# Mutating a minibinder against a GntR family regulator

The binder covers a mostly helical surface on a GntR family transcriptional regulator from Actinomycetes, where hydrophobic side chains lie among arginines, lysines and glutamates.

Target sequence: MTEAKSAGSRADAVSMAIREDILAGRLEPGARLTFPALSAEHGVSVGVLREALARLVDRGIVKSQPNLGFRALPVSTEALAELEKVRILVEPLFVRQSVLEGPLQWETDLVAARHRLERTPFFDAEGKASNPDWCAAHTAFHIALTSGTGSARILEIMERMRDETTIHHRWVATYDSDSVARMVAEHHELVEAAFAHDAERAADLMREHIESALHDATGGPLRAGAPSAAST

Starting binder: SADEKKRRIAELLAELIEIFKEIPEEIVRRRGLLILKELYAAVFDDDDDDDDDDDDDDDEFYEIALQFLEELKKQLDELEKQ

Predicted starting complex, target first:
Amino acid sequence: MTEAKSAGSRADAVSMAIREDILAGRLEPGARLTFPALSAEHGVSVGVLREALARLVDRGIVKSQPNLGFRALPVSTEALAELEKVRILVEPLFVRQSVLEGPLQWETDLVAARHRLERTPFFDAEGKASNPDWCAAHTAFHIALTSGTGSARILEIMERMRDETTIHHRWVATYDSDSVARMVAEHHELVEAAFAHDAERAADLMREHIESALHDATGGPLRAGAPSAAST
Amino acid sequence: SADEKKRRIAELLAELIEIFKEIPEEIVRRRGLLILKELYAAVFDDDDDDDDDDDDDDDEFYEIALQFLEELKKQLDELEKQ
Repeated sequence: MTEAKSAGSRADAVSMAIREDILAGRLEPGARLTFPALSAEHGVSVGVLREALARLVDRGIVKSQPNLGFRALPVSTEALAELEKVRILVEPLFVRQSVLEGPLQWETDLVAARHRLERTPFFDAEGKASNPDWCAAHTAFHIALTSGTGSARILEIMERMRDETTIHHRWVATYDSDSVARMVAEHHELVEAAFAHDAERAADLMREHIESALHDATGGPLRAGAPSAAST
Repeated sequence: SADEKKRRIAELLAELIEIFKEIPEEIVRRRGLLILKELYAAVFDDDDDDDDDDDDDDDEFYEIALQFLEELKKQLDELEKQ
């Protein structure tokens, strides 16, 4: 009993540490996650590690392959486009409910999250996109935006989608100063709609933001708001 | 009532599961089904044991879940027409 609870708590800690390594880019997309290396690194038994990796498979950031073991989530523009379709279906709805129901504390938390994001450099010291601190602040902003109902379940759904989204954008997307400026402006508009309690506008802006991010990630001339994957 | 909302939620979840199962895009299908699984657990698998008719704060959550599921189905129906 006590041992099982302790093992479960250690599996949680190891899963979060591996998650951080994946989100920060220390474990690259498709990298093999071998039991000997990870067990030695984290100082846990193979059983604890297997449970931790299973949790990350459930979160969608680790892949399990029969006879091939575990790998960090591989990425592609096609996979990102599919993920964005799910986000378009659900995140605007979460934003809408958050804006309808968000109390004053939620507004305060949202301002704080936007502020942290705006003060965090987008490019790392080498001038490459997706500084891990920025990615974390960006995730926190989107989580805050959808947290107005206080629902722990909505929070969990958003966290899982944000993890997968962050991984794909970090490795697939290309950004320049213009696309970053556009993204900052989109975040500002979202907060303005949220504080106006204009839930329908906030939902529309969220949909447009996701579509704009897909356009930026593919580097193409795709028009925002013109997804073709659901037709025919 | 809370019981009516839970019954409607179960109906919507069953319909949405069948819709997502037939979506050809693997990530959309997988993520959609995972979201529905999480909502099912939030509504039906709350293991407070023996709890039951005590705390009606759950009624507000059931209404949020119901509105979400109804709108999600509407969005999927609209996307299929496009």

At the start, the binder's helix 2 lies against target Val86, Val90 and Ile157, with salt bridges to Arg160 and Glu164. Its helix 3 covers target Leu89, Leu93 and Phe94. Every structure and outcome here is computed, not measured. Each round mutates the incumbent, the best design so far.

## Round 1: Ile35→Val + Glu60→Lys

The complex bearing Ile35→Val + Glu60→Lys is predicted to be looser than the starting one. Binder Ile35, in helix 2, rests on target Val90, while binder Glu60, in helix 3, sits near the like charge of target Glu101. Valine's smaller size may outweigh any benefit from reversing that charge, but the variant cannot be placed reliably enough to tell. Both mutations are dropped.

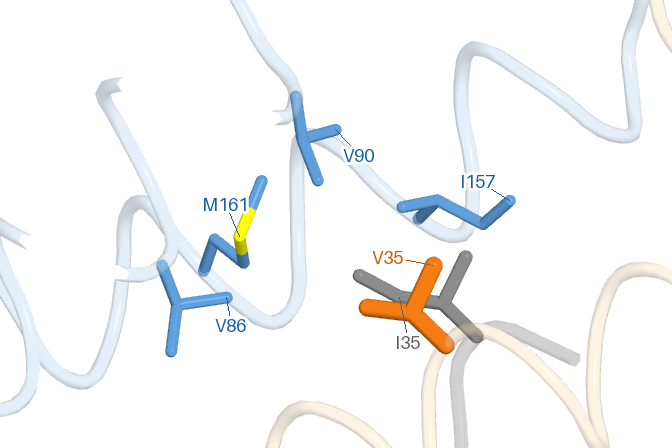
Ile35→Val, with the old side chain gray, the new one orange, and target Val86, Val90, Ile157 and Met161 blue. In every panel, a dashed line is a polar contact in that particular model; some don't hold up in repeat predictions, and the text doesn't count them.

## Round 2: Glu38→Pro + Leu79→Tyr

Against the target, Glu38→Pro + Leu79→Tyr makes for a far worse predicted binder. Binder Glu38 pairs with target Arg160, and binder Leu79, in helix 3, grazes target Leu89. Proline removes the charge and may distort helix 2, though the uncertain binding geometry leaves tyrosine's share unknown. Neither is kept.

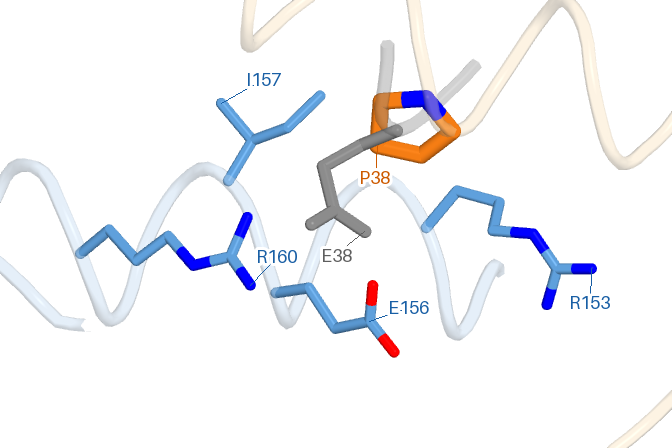
Glu38→Pro beside target Arg153, Glu156, Ile157 and Arg160.

## Round 3: Glu26→Thr + Glu38→Gln

The Glu26→Thr + Glu38→Gln variant is predicted to bind less favorably than the incumbent. Binder Glu26, early in helix 2, only brushes target Lys63 and Glu82. Neutral Gln38 cannot keep the salt bridge to target Arg160, a plausible cost, but no dependable structure confirms it. The starting design stays.

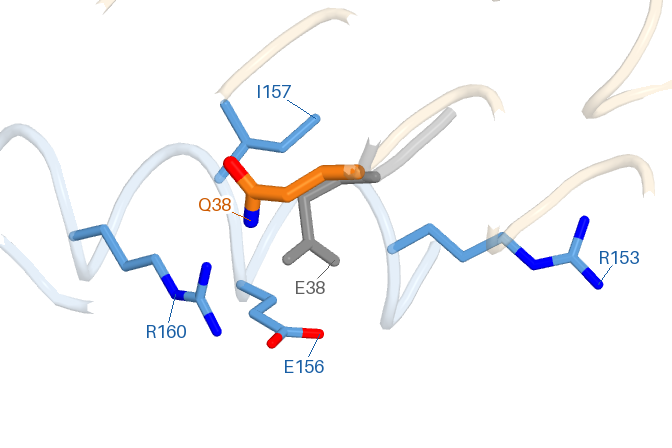
Glu38→Gln beside target Arg153, Glu156, Ile157 and Arg160.

## Round 4: Arg31→Trp

With Arg31→Trp, predicted binding improves. In helix 2, binder Arg31 touches target Val86, hydrogen bonds to the Arg59 backbone and forms a salt bridge with Glu164. Tryptophan settles against target Val86, Ile157, Arg160, Met161 and Glu164, and hydrogen bonds to Glu164.

Its broad ring probably covers more nonpolar surface while its NH still satisfies the acid. That apparently outweighs losses elsewhere, as binder Glu38, Leu39 and Ala42 give up their holds on target Arg160, Ile157 and Arg153, respectively. This variant becomes the incumbent.

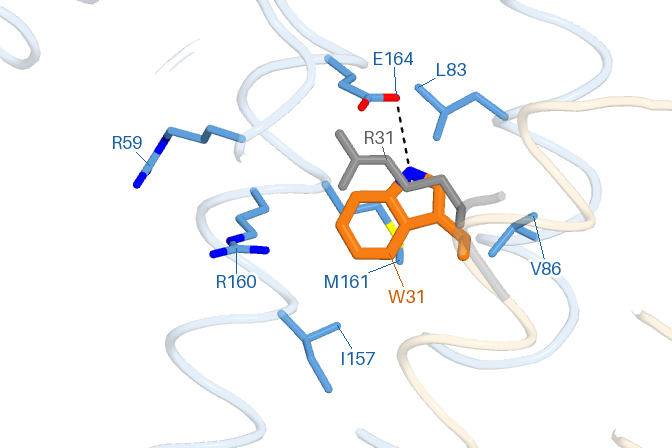
Arg31→Trp among target Arg59, Val86, Ile157, Arg160, Met161 and Glu164.

## Round 5: Ala41→Ile

Checked in silico, Ala41→Ile looks like a wash. Binder Ala41, in helix 2, scarcely reaches target Arg153, whereas isoleucine lies against it. Extra contact with a flexible, charged side chain seems to be worth little from this position. Ala41 stays.

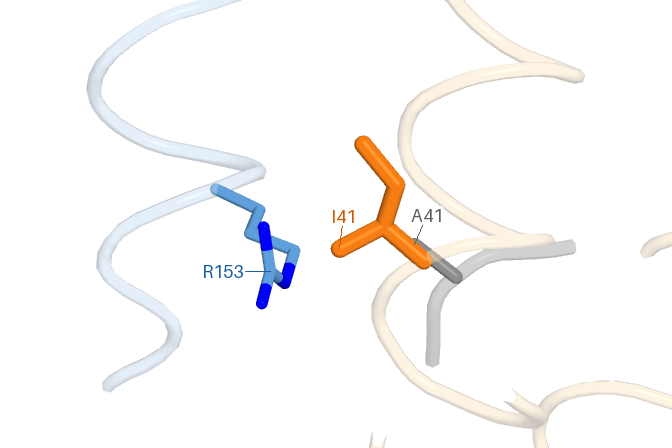
Ala41→Ile beside target Arg153.

## Round 6: Trp31→Glu

The complex bearing Trp31→Glu is predicted to be far looser than the incumbent's. Glutamate still touches target Val86 and gains a salt bridge to Arg160, but loses the ring's wider packing and puts negative charge beside target Glu164. Binder Arg30 also ends up near the like charge of target Arg160. Renewed contact between binder Ala42 and target Arg153 evidently cannot compensate, and Trp31 stays.

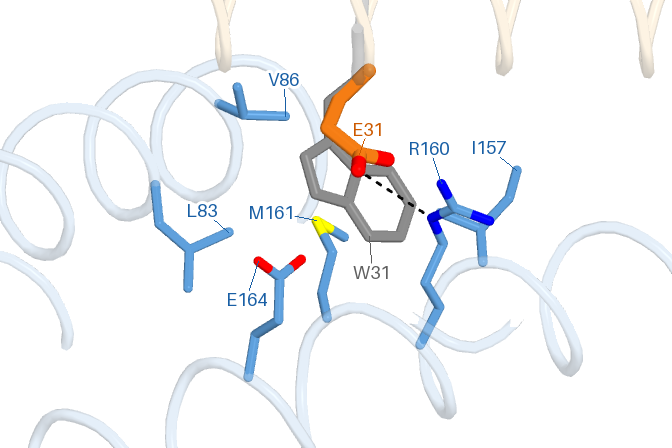
Trp31→Glu among target Val86, Ile157, Arg160, Met161 and Glu164.

## Round 7: Asp46→Ser + Leu76→Tyr

Against the target, Asp46→Ser + Leu76→Tyr makes for an essentially unchanged binder in the prediction. Serine gives up the faint contact from binder Asp46, in helix 2, to target Arg153. In helix 3, binder Leu76 sits against target Leu89, which tyrosine only skims. Both positions seem somewhat tolerant, but neither mutation is kept.

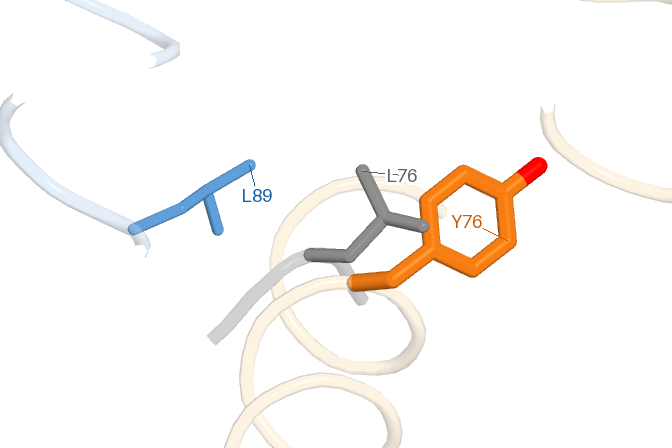
Leu76→Tyr beside target Leu89.

## Round 8: Ala65→Ile

In the modelled complex, the Ala65→Ile variant binds about as favorably as the incumbent. Neither side chain at this helix 3 position makes lasting contact with the target. Binder Phe68 picks up target Val90 without evident benefit, and the incumbent stands.

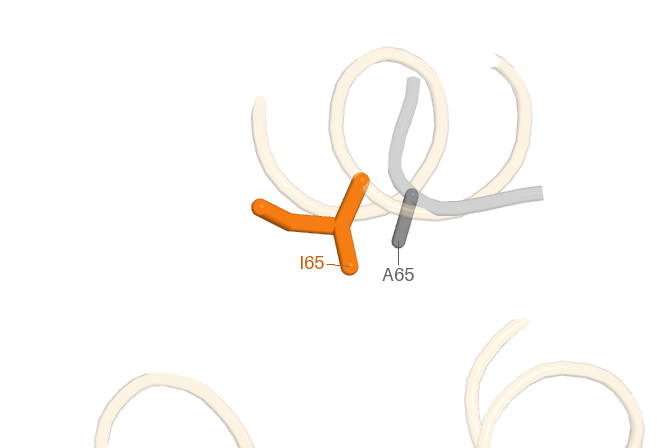
Ala65→Ile, with no target residue close enough to draw.

## Round 9: Trp31→Lys + Ile35→Val

With Trp31→Lys + Ile35→Val, predicted binding weakens sharply. Lysine touches target Leu83 and pairs with Glu164, but does not reproduce the ring's packing. Binder Ile35 lies on target Val90 and Ile157, whereas valine only grazes Val90 and Met161. Both mutations thin the hydrophobic face of helix 2, so either may contribute. Both are dropped.

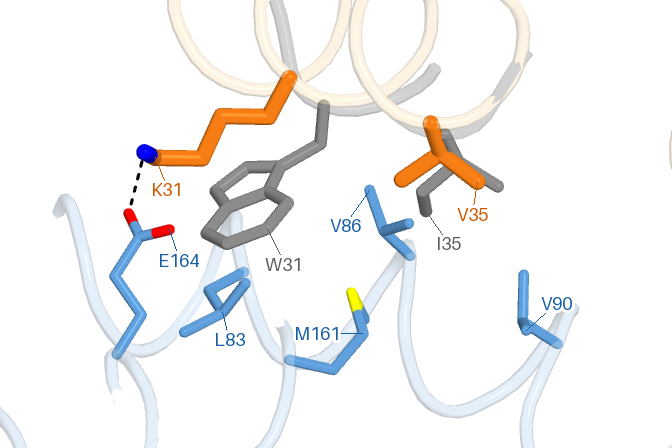
Trp31→Lys + Ile35→Val, with the old binder laid onto the new pose, near target Leu83, Val86, Val90, Met161 and Glu164.

## Round 10: Asp49→Glu + Gln75→Asn

Checked in silico, Asp49→Glu + Gln75→Asn looks like an upgrade. Binder position 49, in helix 2, has no persistent target contact before or after. In helix 3, binder Gln75 brushes target Ile88, Leu89 and Arg207, and asparagine touches Leu89 and Leu93 just as lightly. The contacts do not explain the gain. Both mutations carry forward.

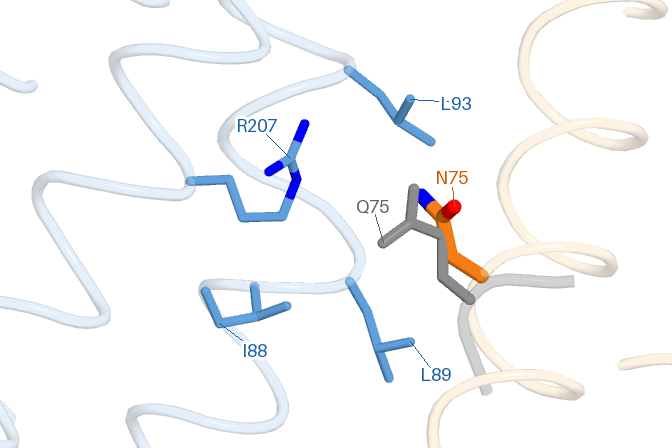
Gln75→Asn near target Ile88, Leu89, Leu93 and Arg207.

## Round 11: Ile35→Leu + Phe68→Ala

The complex bearing Ile35→Leu + Phe68→Ala is expected to be looser than the incumbent's. Leucine preserves the contacts from binder position 35 to target Val90 and Ile157. Binder Phe68, in helix 3, spans target Leu93 and Phe94, but alanine reaches only Leu93. Lost aromatic packing is the likelier cause, although neither mutation is tested alone. Neither is kept.

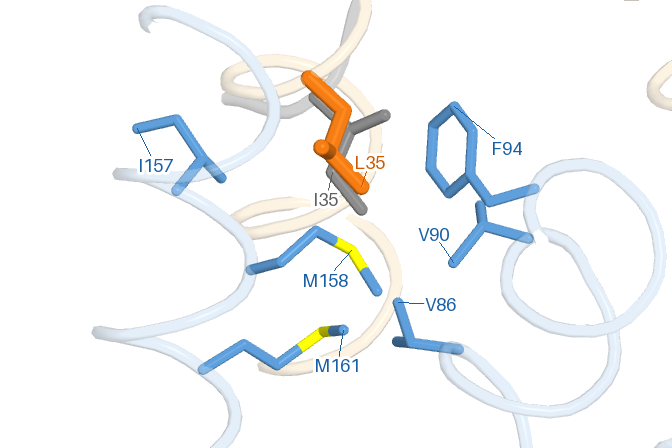
Ile35→Leu among target Val86, Val90, Phe94, Ile157, Met158 and Met161.

## Round 12: Arg30→Asn + Trp31→Asp

Against the target, Arg30→Asn + Trp31→Asp makes for a much worse predicted binder. Binder Arg30 and Trp31 both engage target Glu164, through a salt bridge and a hydrogen bond, respectively. The variant has no trustworthy placement, but removing the positive charge and the ring while adding an acid probably suits this patch poorly. The incumbent stands.

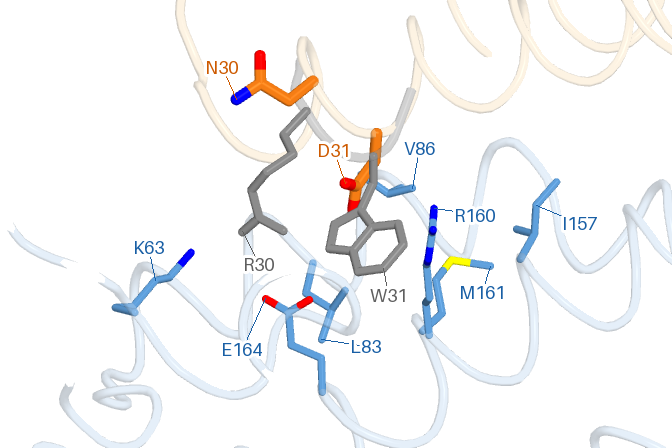
Arg30→Asn + Trp31→Asp near target Lys63, Val86, Arg160, Met161 and Glu164.

## Round 13: Ile27→Ser + Phe68→Gln

The Ile27→Ser + Phe68→Gln variant is expected to bind far less favorably than the incumbent. Binder Ile27, in helix 2, nestles against target Ala79, Glu82 and Leu83, of which serine retains only Glu82. Binder Gln68 keeps target Leu93 and hydrogen bonds to Gln97, but loses Phe94. Stripping hydrophobic contact from both helices plausibly explains the drop, and both mutations are discarded.

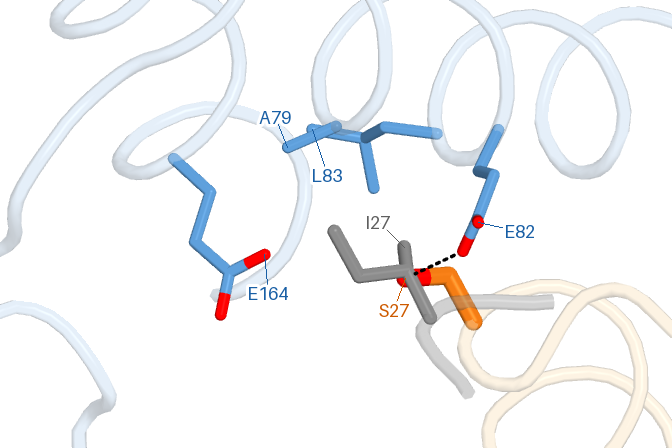
Ile27→Ser near target Ala79, Glu82, Leu83 and Glu164.

## Round 14: Ala42→Leu + Ile64→Ser

With Ala42→Leu + Ile64→Ser, modelled binding improves. In helix 2, binder Leu42 lies against target Arg153, which alanine hardly reaches. In helix 3, binder Ile64 rests on target Gln97, while serine only skims Gln97 and Glu101. Leucine may cover the arginine's nonpolar stem, or serine may better suit its polar surroundings; their effects cannot be separated. Both carry forward.

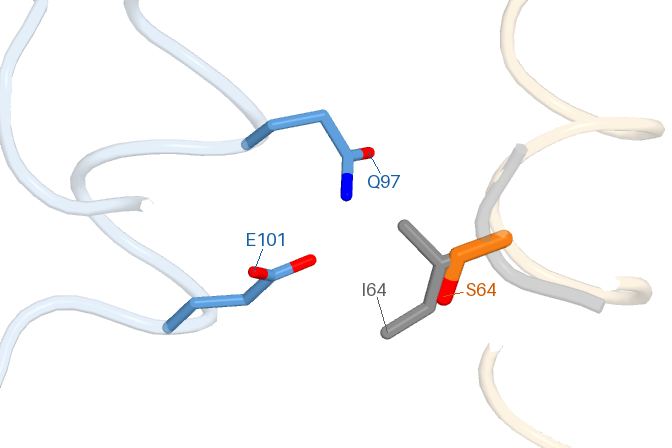
Ile64→Ser beside target Gln97 and Glu101.

## Round 15: Leu34→Tyr + Glu38→Gln

Checked in silico, Leu34→Tyr + Glu38→Gln comes out about even. In helix 2, binder Leu34 grazes target Arg160, while tyrosine lies against Ile157 and Arg160. Binder Glu38 now pairs with target Arg153, and glutamine turns that salt bridge into a hydrogen bond while keeping contact with Ile157. Binder Ser64 also gains a hydrogen bond to target Gln97. Gains and losses may cancel, and neither mutation is kept.

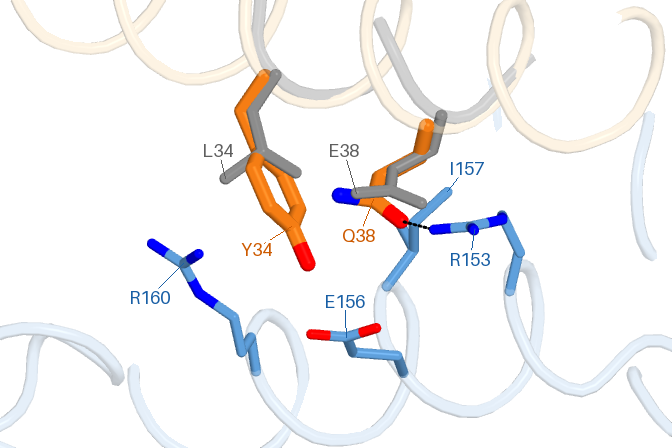
Leu34→Tyr + Glu38→Gln beside target Arg153, Glu156, Ile157 and Arg160.

## The resulting design

The best design comes from round 14 and carries Arg31→Trp + Ala42→Leu + Asp49→Glu + Ile64→Ser + Gln75→Asn. It is predicted to bind far better than the start, with a confidently modelled interface.

Final binder: SADEKKRRIAELLAELIEIFKEIPEEIVRRWGLLILKELYALVFDDDDEDDDDDDDDDDEFYESALQFLEELKKNLDELEKQ

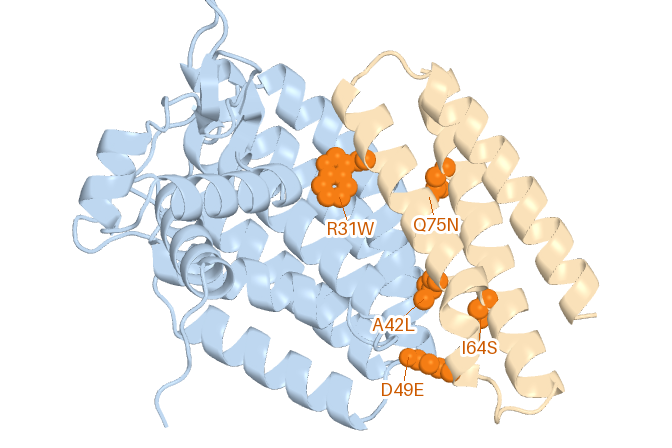
The whole final complex, with the target pale blue, the binder pale orange and side chains that differ from the start as orange spheres.

## What the target wants

The predictions favor tryptophan at binder position 31, covering target Val86, Arg160 and Met161 and hydrogen bonding to Glu164. This is the only gain traced to a single mutation. They also favor sizeable hydrophobic side chains elsewhere: binder Ile27 on target Ala79 and Leu83, binder Ile35 on target Val90 and Ile157, and binder Phe68 on target Leu93 and Phe94. The evidence for these comes from paired mutations.

Around this core, the favored design matches charges, with binder Glu25 meeting target Lys85, binder Arg30 meeting target Glu164, and binder Glu38 and Asp46 meeting target Arg153. Binder Leu42 with Ser64, and Glu49 with Asn75, are supported only as pairs. Isoleucine at binder position 41 or 65 offers no predicted benefit.

The predictions argue against a charged residue at binder position 31, even one that forms a salt bridge. More tentatively, they disfavor small or polar replacements for binder Ile27 and Phe68, valine at 35, and proline at 38 within helix 2.